# Designing a minibinder for a Sigma-54 factor interaction domain

The target is a Sigma-54 factor interaction domain-containing protein from Candidatus Rokubacteria bacterium.

Target sequence: MGRPALPLSEAALAALERNDWPGNARELQNCLRQALALADGSAITVADLRLPAREPAREDSGADEAVLAMLRLHGFDMQATARALGWDRSTVTQRLKGLGFRAVVDSNGDRGKAALELAGDPALSRMVELKLREYSEHLLRVVESFGSSDEAIAACRKRFKNLPERHFRSLELLVRQHFDRRSSTVKV

Starting binder sequence: QSELERRFARHRRRFGLPFAILAFSAQIQSELGLRLEKETFREQLRPFYSEEKVERAAGEMEPYFQ

In silico complex, binder last:
């Protein structure tokens, strides 16, 4: 005798999404098992989840996963992805650049590793790596004429104004690392 | 890594976090003998995805429905 499973309430799903469960499915499993044991209505509620104290709103990593999933589905074809999302192609490109900056930072500069993480499939990894190289070279062209990282970052604020703040932070780190390498070049 | 963890990661990469969470909840409940109605699952997806994507995502979960 089985009762129907309980849906997550809209608020409960939003709360789980905001909590950002990167790579820790066991913790989410425990959370959901506890919630199922506590639930006494027609849905799993936020109260049933027993989440830690609610954090201030932060940029939604679920939005990044949605864009990335669509890119993967369409083989990183920017036009097809944009059509599926209802966005301009330039918006998809901007979002992939941001995801790429973050992936390169998270991979300690290893573009091959970053590309594999973004692609999710070895068959797409090489093509994604070529895109990441293109974006890196473009960033370097934007920043190369400035004398300091602060000036370069200010210019990037204007050039990448539609980039989510979480991704812009990754861009900042890449720019500062570039200028650090420039200043450490040995001279006679 | 458990099979459940690998499946969650795959779902997250393919469809994004809202689907991965909902699929994970349905899978866990199925292991407990509780089966969600397919339309209820689709209703939870609609705020996040197009109808075409909702249908594809629900198809991935067919074995777990009532």
């Amino acid at each position: 005798m089985g009762r129907p499973a309980l849906p997550l309430s809209e608020a409960a799903l939003a709360a789980l999404e905001r909590n950002d469960w990167p790579g820790n499915a066991r913790e989410l499993q425990n959370c959901l098992r506890q919630a199922l044991a506590l639930a006494d209505g027609s849905a799993i509620t936020v109260a049933d989840l027993r989440l830690p104290a609610r954090e201030p709103a932060r940029e939604d990593s679920g939005a990044d996963e949605a864009v990335l999933a669509m890119l993967r589905l369409h083989g990183f074809d920017m036009q097809a992805t944009a059509r599926a999302l209802g966005w301009d192609r330039s918006t998809v490109t901007q979002r992939l650049k941001g995801l790429g900056f973050r992936a390169v930072v998270d991979s300690n500069g290893d573009r091959g590793k970053a590309a594999l993480e973004l692609a999710g499939d070895p068959a797409l990894s090489r093509m994604v790596e070529l895109k990441l190289r293109e974006y890196s070279e473009h960033l370097l062209r934007v920043v190369e004429s400035f004398g300091s990282s602060d000036e370069a970052i200010a210019a990037c604020r204007k050039r990448f104004k539609n980039l989510p703040e979480r991704h812009f932070r990754s861009l900042e780190l890449l720019v500062r690392q570039h200028f650090d390498r420039r200043s450490s070049t040995v001279k006679v | 890594q458990s099979e459940l963890e690998r499946r969650f990661a795959r779902h997250r990469r393919r469809f994004g976090l809202p689907f991965a969470i909902l699929a994970f909840s349905a899978q866990i409940q199925s292991e407990l003998g509780l089966r969600l109605e397919k339309e209820t699952f689709r209703e939870q997806l609609r705020p996040f995805y197009s109808e075409e994507k909702v249908e594809r995502a629900a198809g991935e979960m067919e074995p777990y429905f009532q």

All structures and binding effects here are inferred by computation, not observed in experiments.

## The second helix and its neighbors

Q: What do R14T, in the binder's first helix, and I28R, in its second, do together?

A: Predicted affinity is lower, and the parent sequence stays. Position 14 makes no lasting contact either way. Binder I28 lies against target Q29, L32 and R33, but arginine keeps only Q29. A positive charge probably suits neither the leucine nor the target's own arginine. The binder also moves, reaching target W87, D88 and T91.

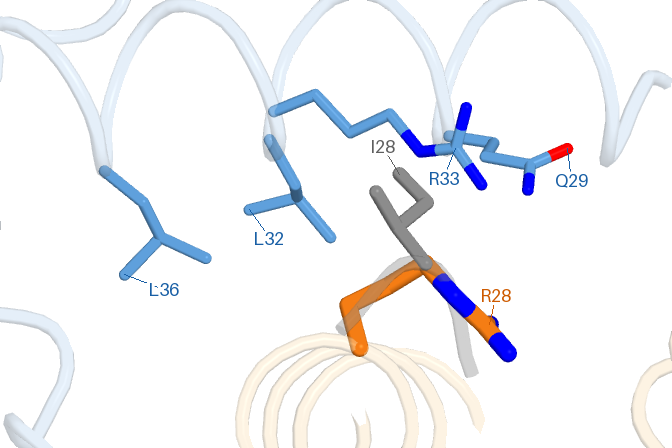
I28R is shown near target Q29, L32, R33 and L36, with the old side chain gray, the new one orange and target residues blue. Each close-up shows one of several predicted models, with close polar atoms joined by dashes; the text goes by what most predictions agree on, which may be fewer bonds.

Q: How does L34M fare, in the loop after the second helix?

A: This candidate is expected to be a stronger binder and becomes the parent sequence. Methionine touches target R3 and A5, just as leucine does, while the binder settles into a different position. A flexible, unbranched side chain may fit this target loop more easily, though the contacts alone do not explain the gain.

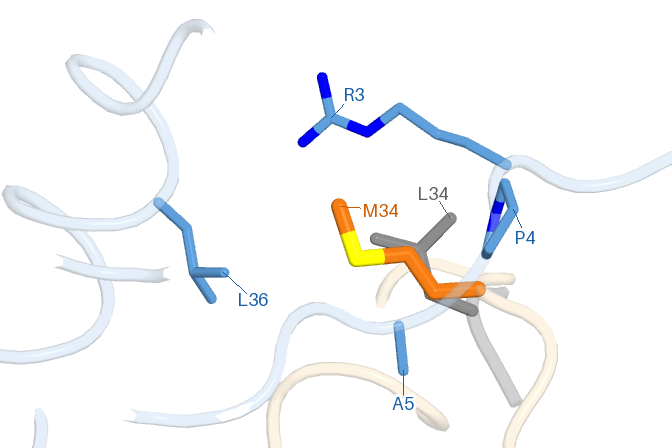
L34M is shown with target R3, P4, A5 and L36, the old binder laid onto the new pose.

Q: What about F15M in the first helix, with P18L in the second?

A: The pair is predicted to be harmful and is dropped. Neither residue at 15 holds on to the target. Leucine at 18 rests against target L13 and E17, which proline only grazes, but binder L22 loses target L8. Replacing a rigid proline and a bulky phenylalanine could disturb the binder's own shape, even as local contact improves.

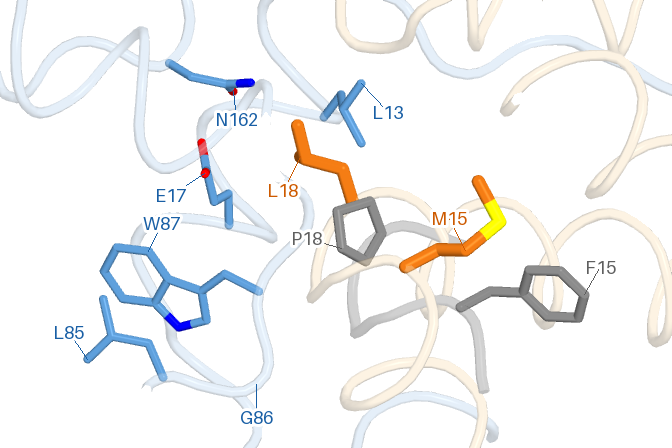
P18L and F15M are shown with target L13, E17, L85, G86, W87 and N162.

Q: What follows from F24L and A26D, both in the second helix?

A: The predicted effect is positive, and both enter the parent sequence. Binder F24 meets target A25, L28 and Q29; leucine trades A25 for L32, plausibly a better fit between the target's leucines. Position 26 stays clear of the target. Elsewhere, binder L4 and F8 pick up target A25, and binder R12 forms a salt bridge with target D20. Neither replacement can be credited alone.

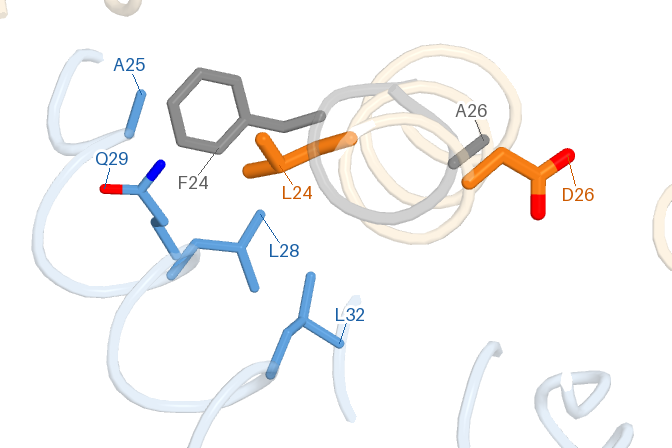
F24L and A26D are shown with target A25, L28, Q29 and L32.

Q: What happens with L17V in the second helix and R35Q in the following loop?

A: Predicted affinity is about the same, so the parent sequence is retained. Valine keeps target E17 but not D20, and binder R12 loses its salt bridge. Glutamine at 35 gives up arginine's contacts with target G2 and P4, yet the backbone hydrogen bonds to target R3 and A5 persist. Those need no particular side chain, which may explain the tolerance.

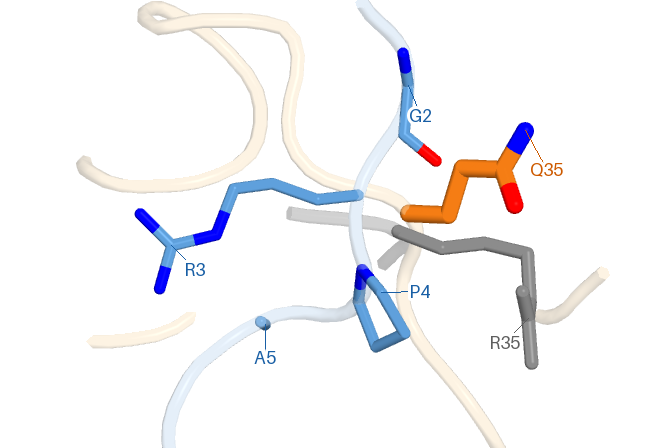
R35Q is shown with target G2, R3, P4 and A5.

## The middle of the second helix

Q: What does L24Q do on its own?

A: It is expected to give a weaker binder and is not kept. Glutamine preserves leucine's contacts with target L28, Q29 and L32 and adds a hydrogen bond to the backbone of target A25. That bond probably cannot repay the cost of taking a polar amide out of water and placing it against leucines.

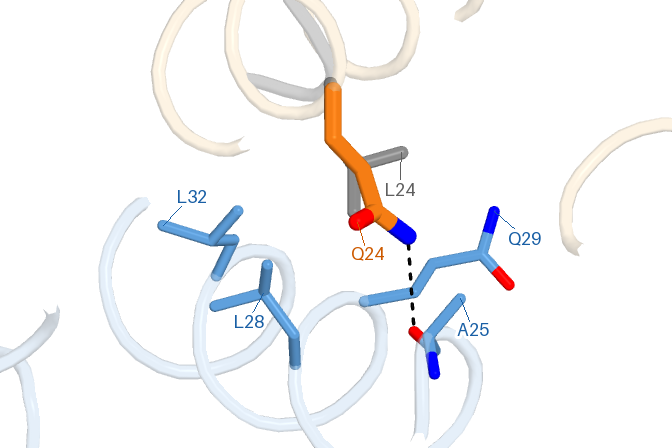
L24Q is shown with target A25, L28, Q29 and L32.

Q: How do I28H and Q29M fare, farther along this helix?

A: Their predicted effect is negative, and the parent sequence stands. Binder I28 spans target Q29, L32, R33 and L36, whereas histidine retains only R33. Methionine at 29 stays near target A5 and L36 but cannot make glutamine's hydrogen bond to the backbone of target L6. Either the lost nonpolar contact or the lost bond could be responsible.

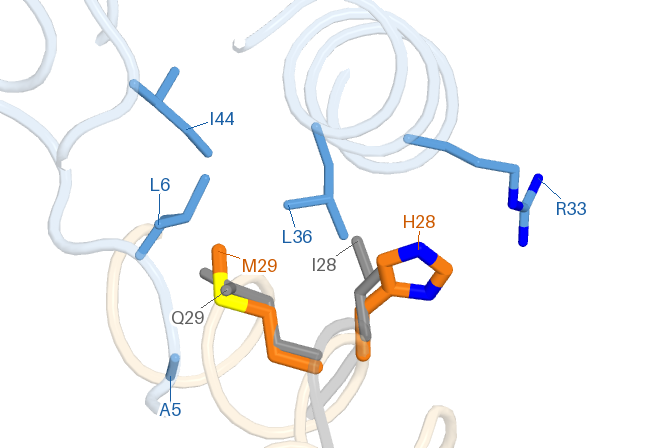
Q29M and I28H are shown with target A5, L6, R33, L36 and I44, the old binder laid onto the new pose.

## The third helix

Q: What is the effect of Q44R?

A: Predicted affinity falls, so glutamine stays. Binder Q44 rests on target P7 and hydrogen-bonds to the backbone of target L8. Arginine keeps the proline contact but loses the bond, and binder R12, I28 and M34 also shed contacts. Glutamine's amide seems to have the right reach and geometry for this backbone.

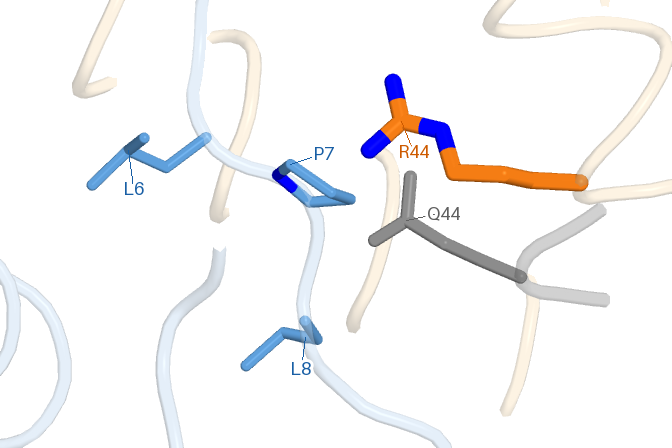
Q44R is shown with target L6, P7 and L8.

Q: And T40K, one turn earlier?

A: This replacement is predicted to be harmful and is discarded. Binder T40 sits against target P7, while lysine leaves it and merely brushes target P4. Binder P47 and F48 also lose target E10 and A14, respectively. A compact side chain probably seats this helix better than a long, charged one.

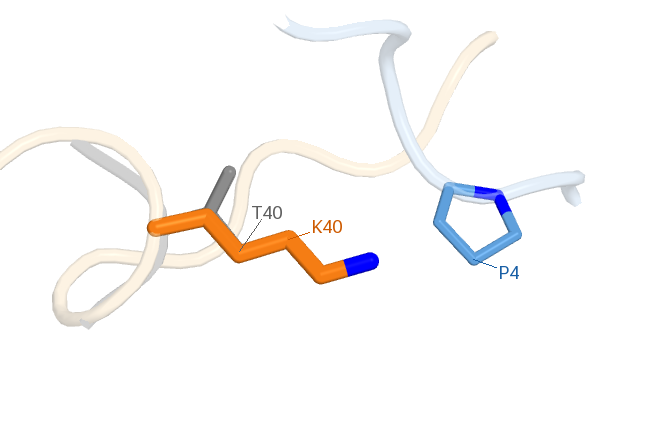
T40K is shown with target P4, the old binder laid onto the new pose.

## Across the three helices

Q: What comes of R12K in the first helix and I21L in the second?

A: The candidate is expected to be a weaker binder and is set aside. Lysine keeps the positive charge but not the salt bridge to target D20. Leucine at 21 retains target L13 and L16 and adds L28, while binder L24 and S25 lose target Q29 and L32, respectively. Even conservative replacements can apparently disturb the fit, though the blame cannot be divided.

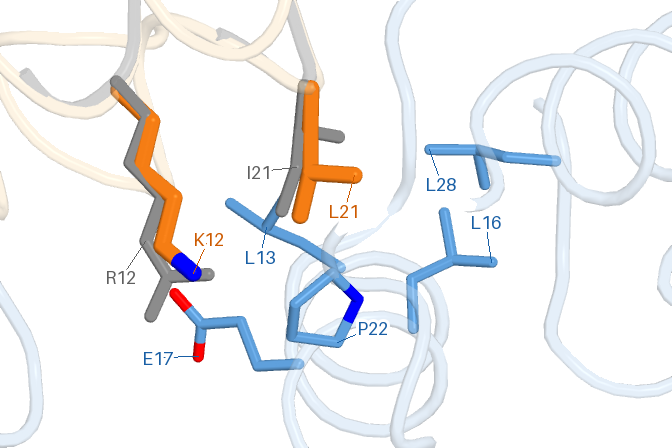
I21L and R12K are shown with target L13, L16, E17, P22 and L28, the old binder laid onto the new pose.

Q: What if L24V in the second helix accompanies Q44H in the third?

A: Predicted affinity drops, and neither is adopted. Valine touches the same target residues as leucine. Histidine lies along target A5, L6 and P7 but, like arginine, lacks the hydrogen bond to target L8. The binder repositions, and its T40 leaves target P7. The missing bond is a plausible cause, although valine's shorter reach may contribute.

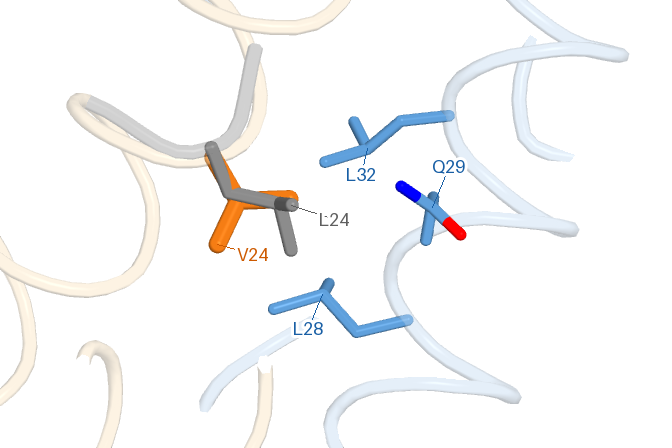
L24V is shown with target L28, Q29 and L32, the old binder laid onto the new pose.

Q: How does R12L combine with L24T?

A: The predicted effect is negative, leaving the parent sequence unchanged. Leucine at 12 exchanges the salt bridge with target D20 for contact with target P22. Threonine at 24 keeps target L28 and L32 but loses Q29. Removing a charge pair and putting a hydroxyl near leucines could each be costly.

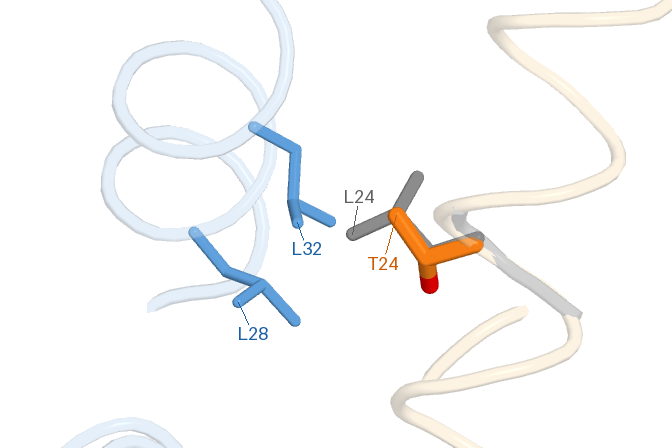
L24T is shown with target L28 and L32, the old binder laid onto the new pose.

Q: What do L22V and L32Q do, on the second helix?

A: They are predicted to be helpful, and both join the parent sequence. In the preceding design, binder L22 has no consistent target contact; valine nestles against target L13. Binder position 32 only skims target L36 with either side chain, so a polar residue may be comfortable there. The new nonpolar contact could explain the gain, but the pair is not separated.

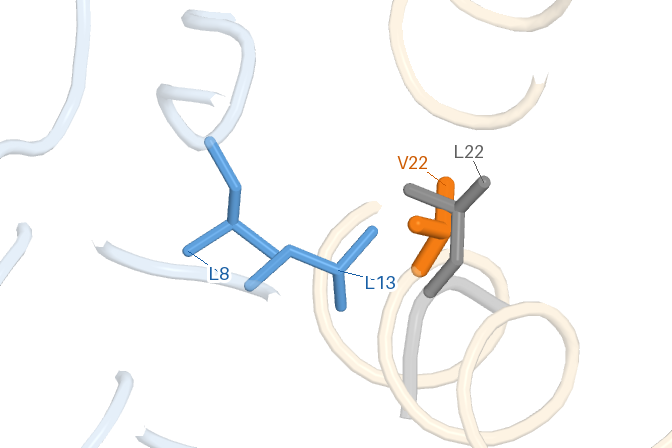
L22V is shown with target L8 and L13.

Q: What about P18I in the second helix, with S50D in the loop after the third?

A: The pair is predicted to be harmless but no improvement, and is not carried forward. Isoleucine keeps proline's contact with target E17 and adds L13, while binder S25 loses target L32. Position 50 stays off the target. As with P18L, added contact here brings no evident benefit.

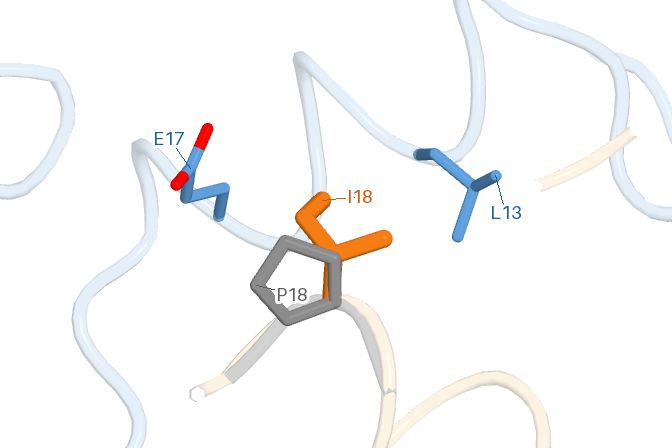
P18I is shown with target L13 and E17, the old binder laid onto the new pose.

Q: How does the candidate with R12A and L24N fare?

A: Predicted affinity is much lower, and the parent sequence is kept. Alanine loses both the salt bridge to target D20 and the contact with P22. Asparagine at 24 lets go of target L28 and Q29, keeping only L32, and the binder is displaced. A short polar side chain probably covers this nonpolar patch poorly, with the loss at 12 perhaps compounding the damage.

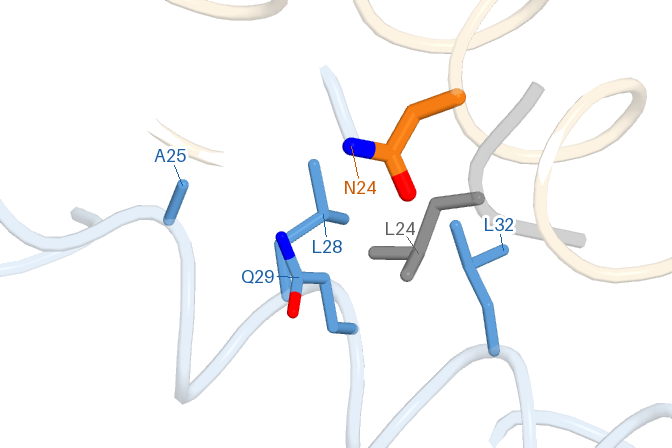
L24N is shown with target A25, L28, Q29 and L32.

Q: What results from S25Y in the second helix and Q44K in the third?

A: This is expected to be a far weaker binder, and both are dropped. Binder S25 touches target L32; tyrosine extends to target L6, L8, L36 and I44 as well, hydrogen-bonding to the L6 backbone. Lysine at 44, however, loses target P7 and the bond to L8, and only grazes L13. Binder R12, I28 and M34 lose contacts too. The ring may wedge the partners apart, but lysine could account for much of the loss.

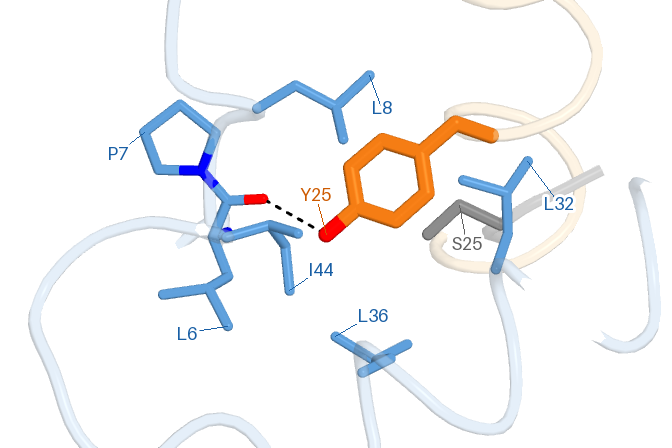
S25Y is shown with target L6, P7, L8, L32, L36 and I44.

## What the target wants

The best design carries L22V, F24L, A26D, L32Q and L34M. Its predicted affinity is far higher than the starting binder's, and its interface is modelled with confidence.

Final sequence: QSELERRFARHRRRFGLPFAIVALSDQIQSEQGMRLEKETFREQLRPFYSEEKVERAAGEMEPYFQ

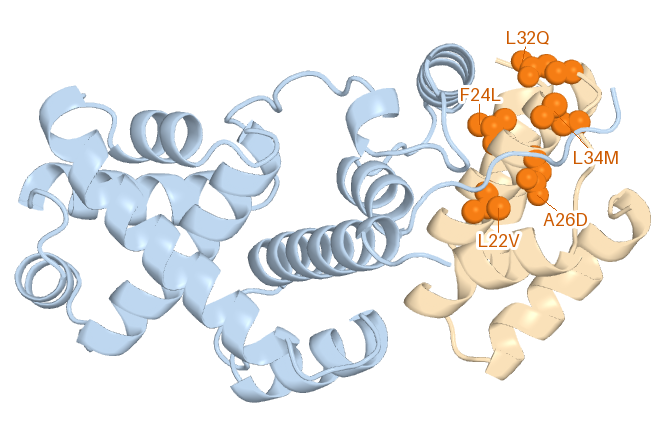
The whole final complex is shown with the target pale blue, the binder pale orange and side chains that differ from the start as orange spheres.

The predictions favor an aliphatic face on the binder's second helix: I21 and V22 against target L13, L24 against target L28 and L32, and I28 against target L32 and L36. Binder L4 and F8 extend this cover to target A25, and F48 to target L13 and A14.

Along the target's N-terminal loop, they favor methionine at binder position 34, compact threonine at 40, and glutamines at 29 and 44 that hydrogen-bond to the backbone. Position 35 appears to contribute mainly through its own backbone. Arginine at 12 suits target D20, although one candidate loses that salt bridge without a predicted penalty.

The predictions argue against polar side chains at binder position 24, lysine at 40 and arginine at 44. Evidence from paired replacements also cautions against arginine or histidine at 28, histidine or lysine at 44, and a bulky ring at 25. Extra contacts appear to be worth little when they come at the expense of nonpolar fit or existing backbone hydrogen bonds.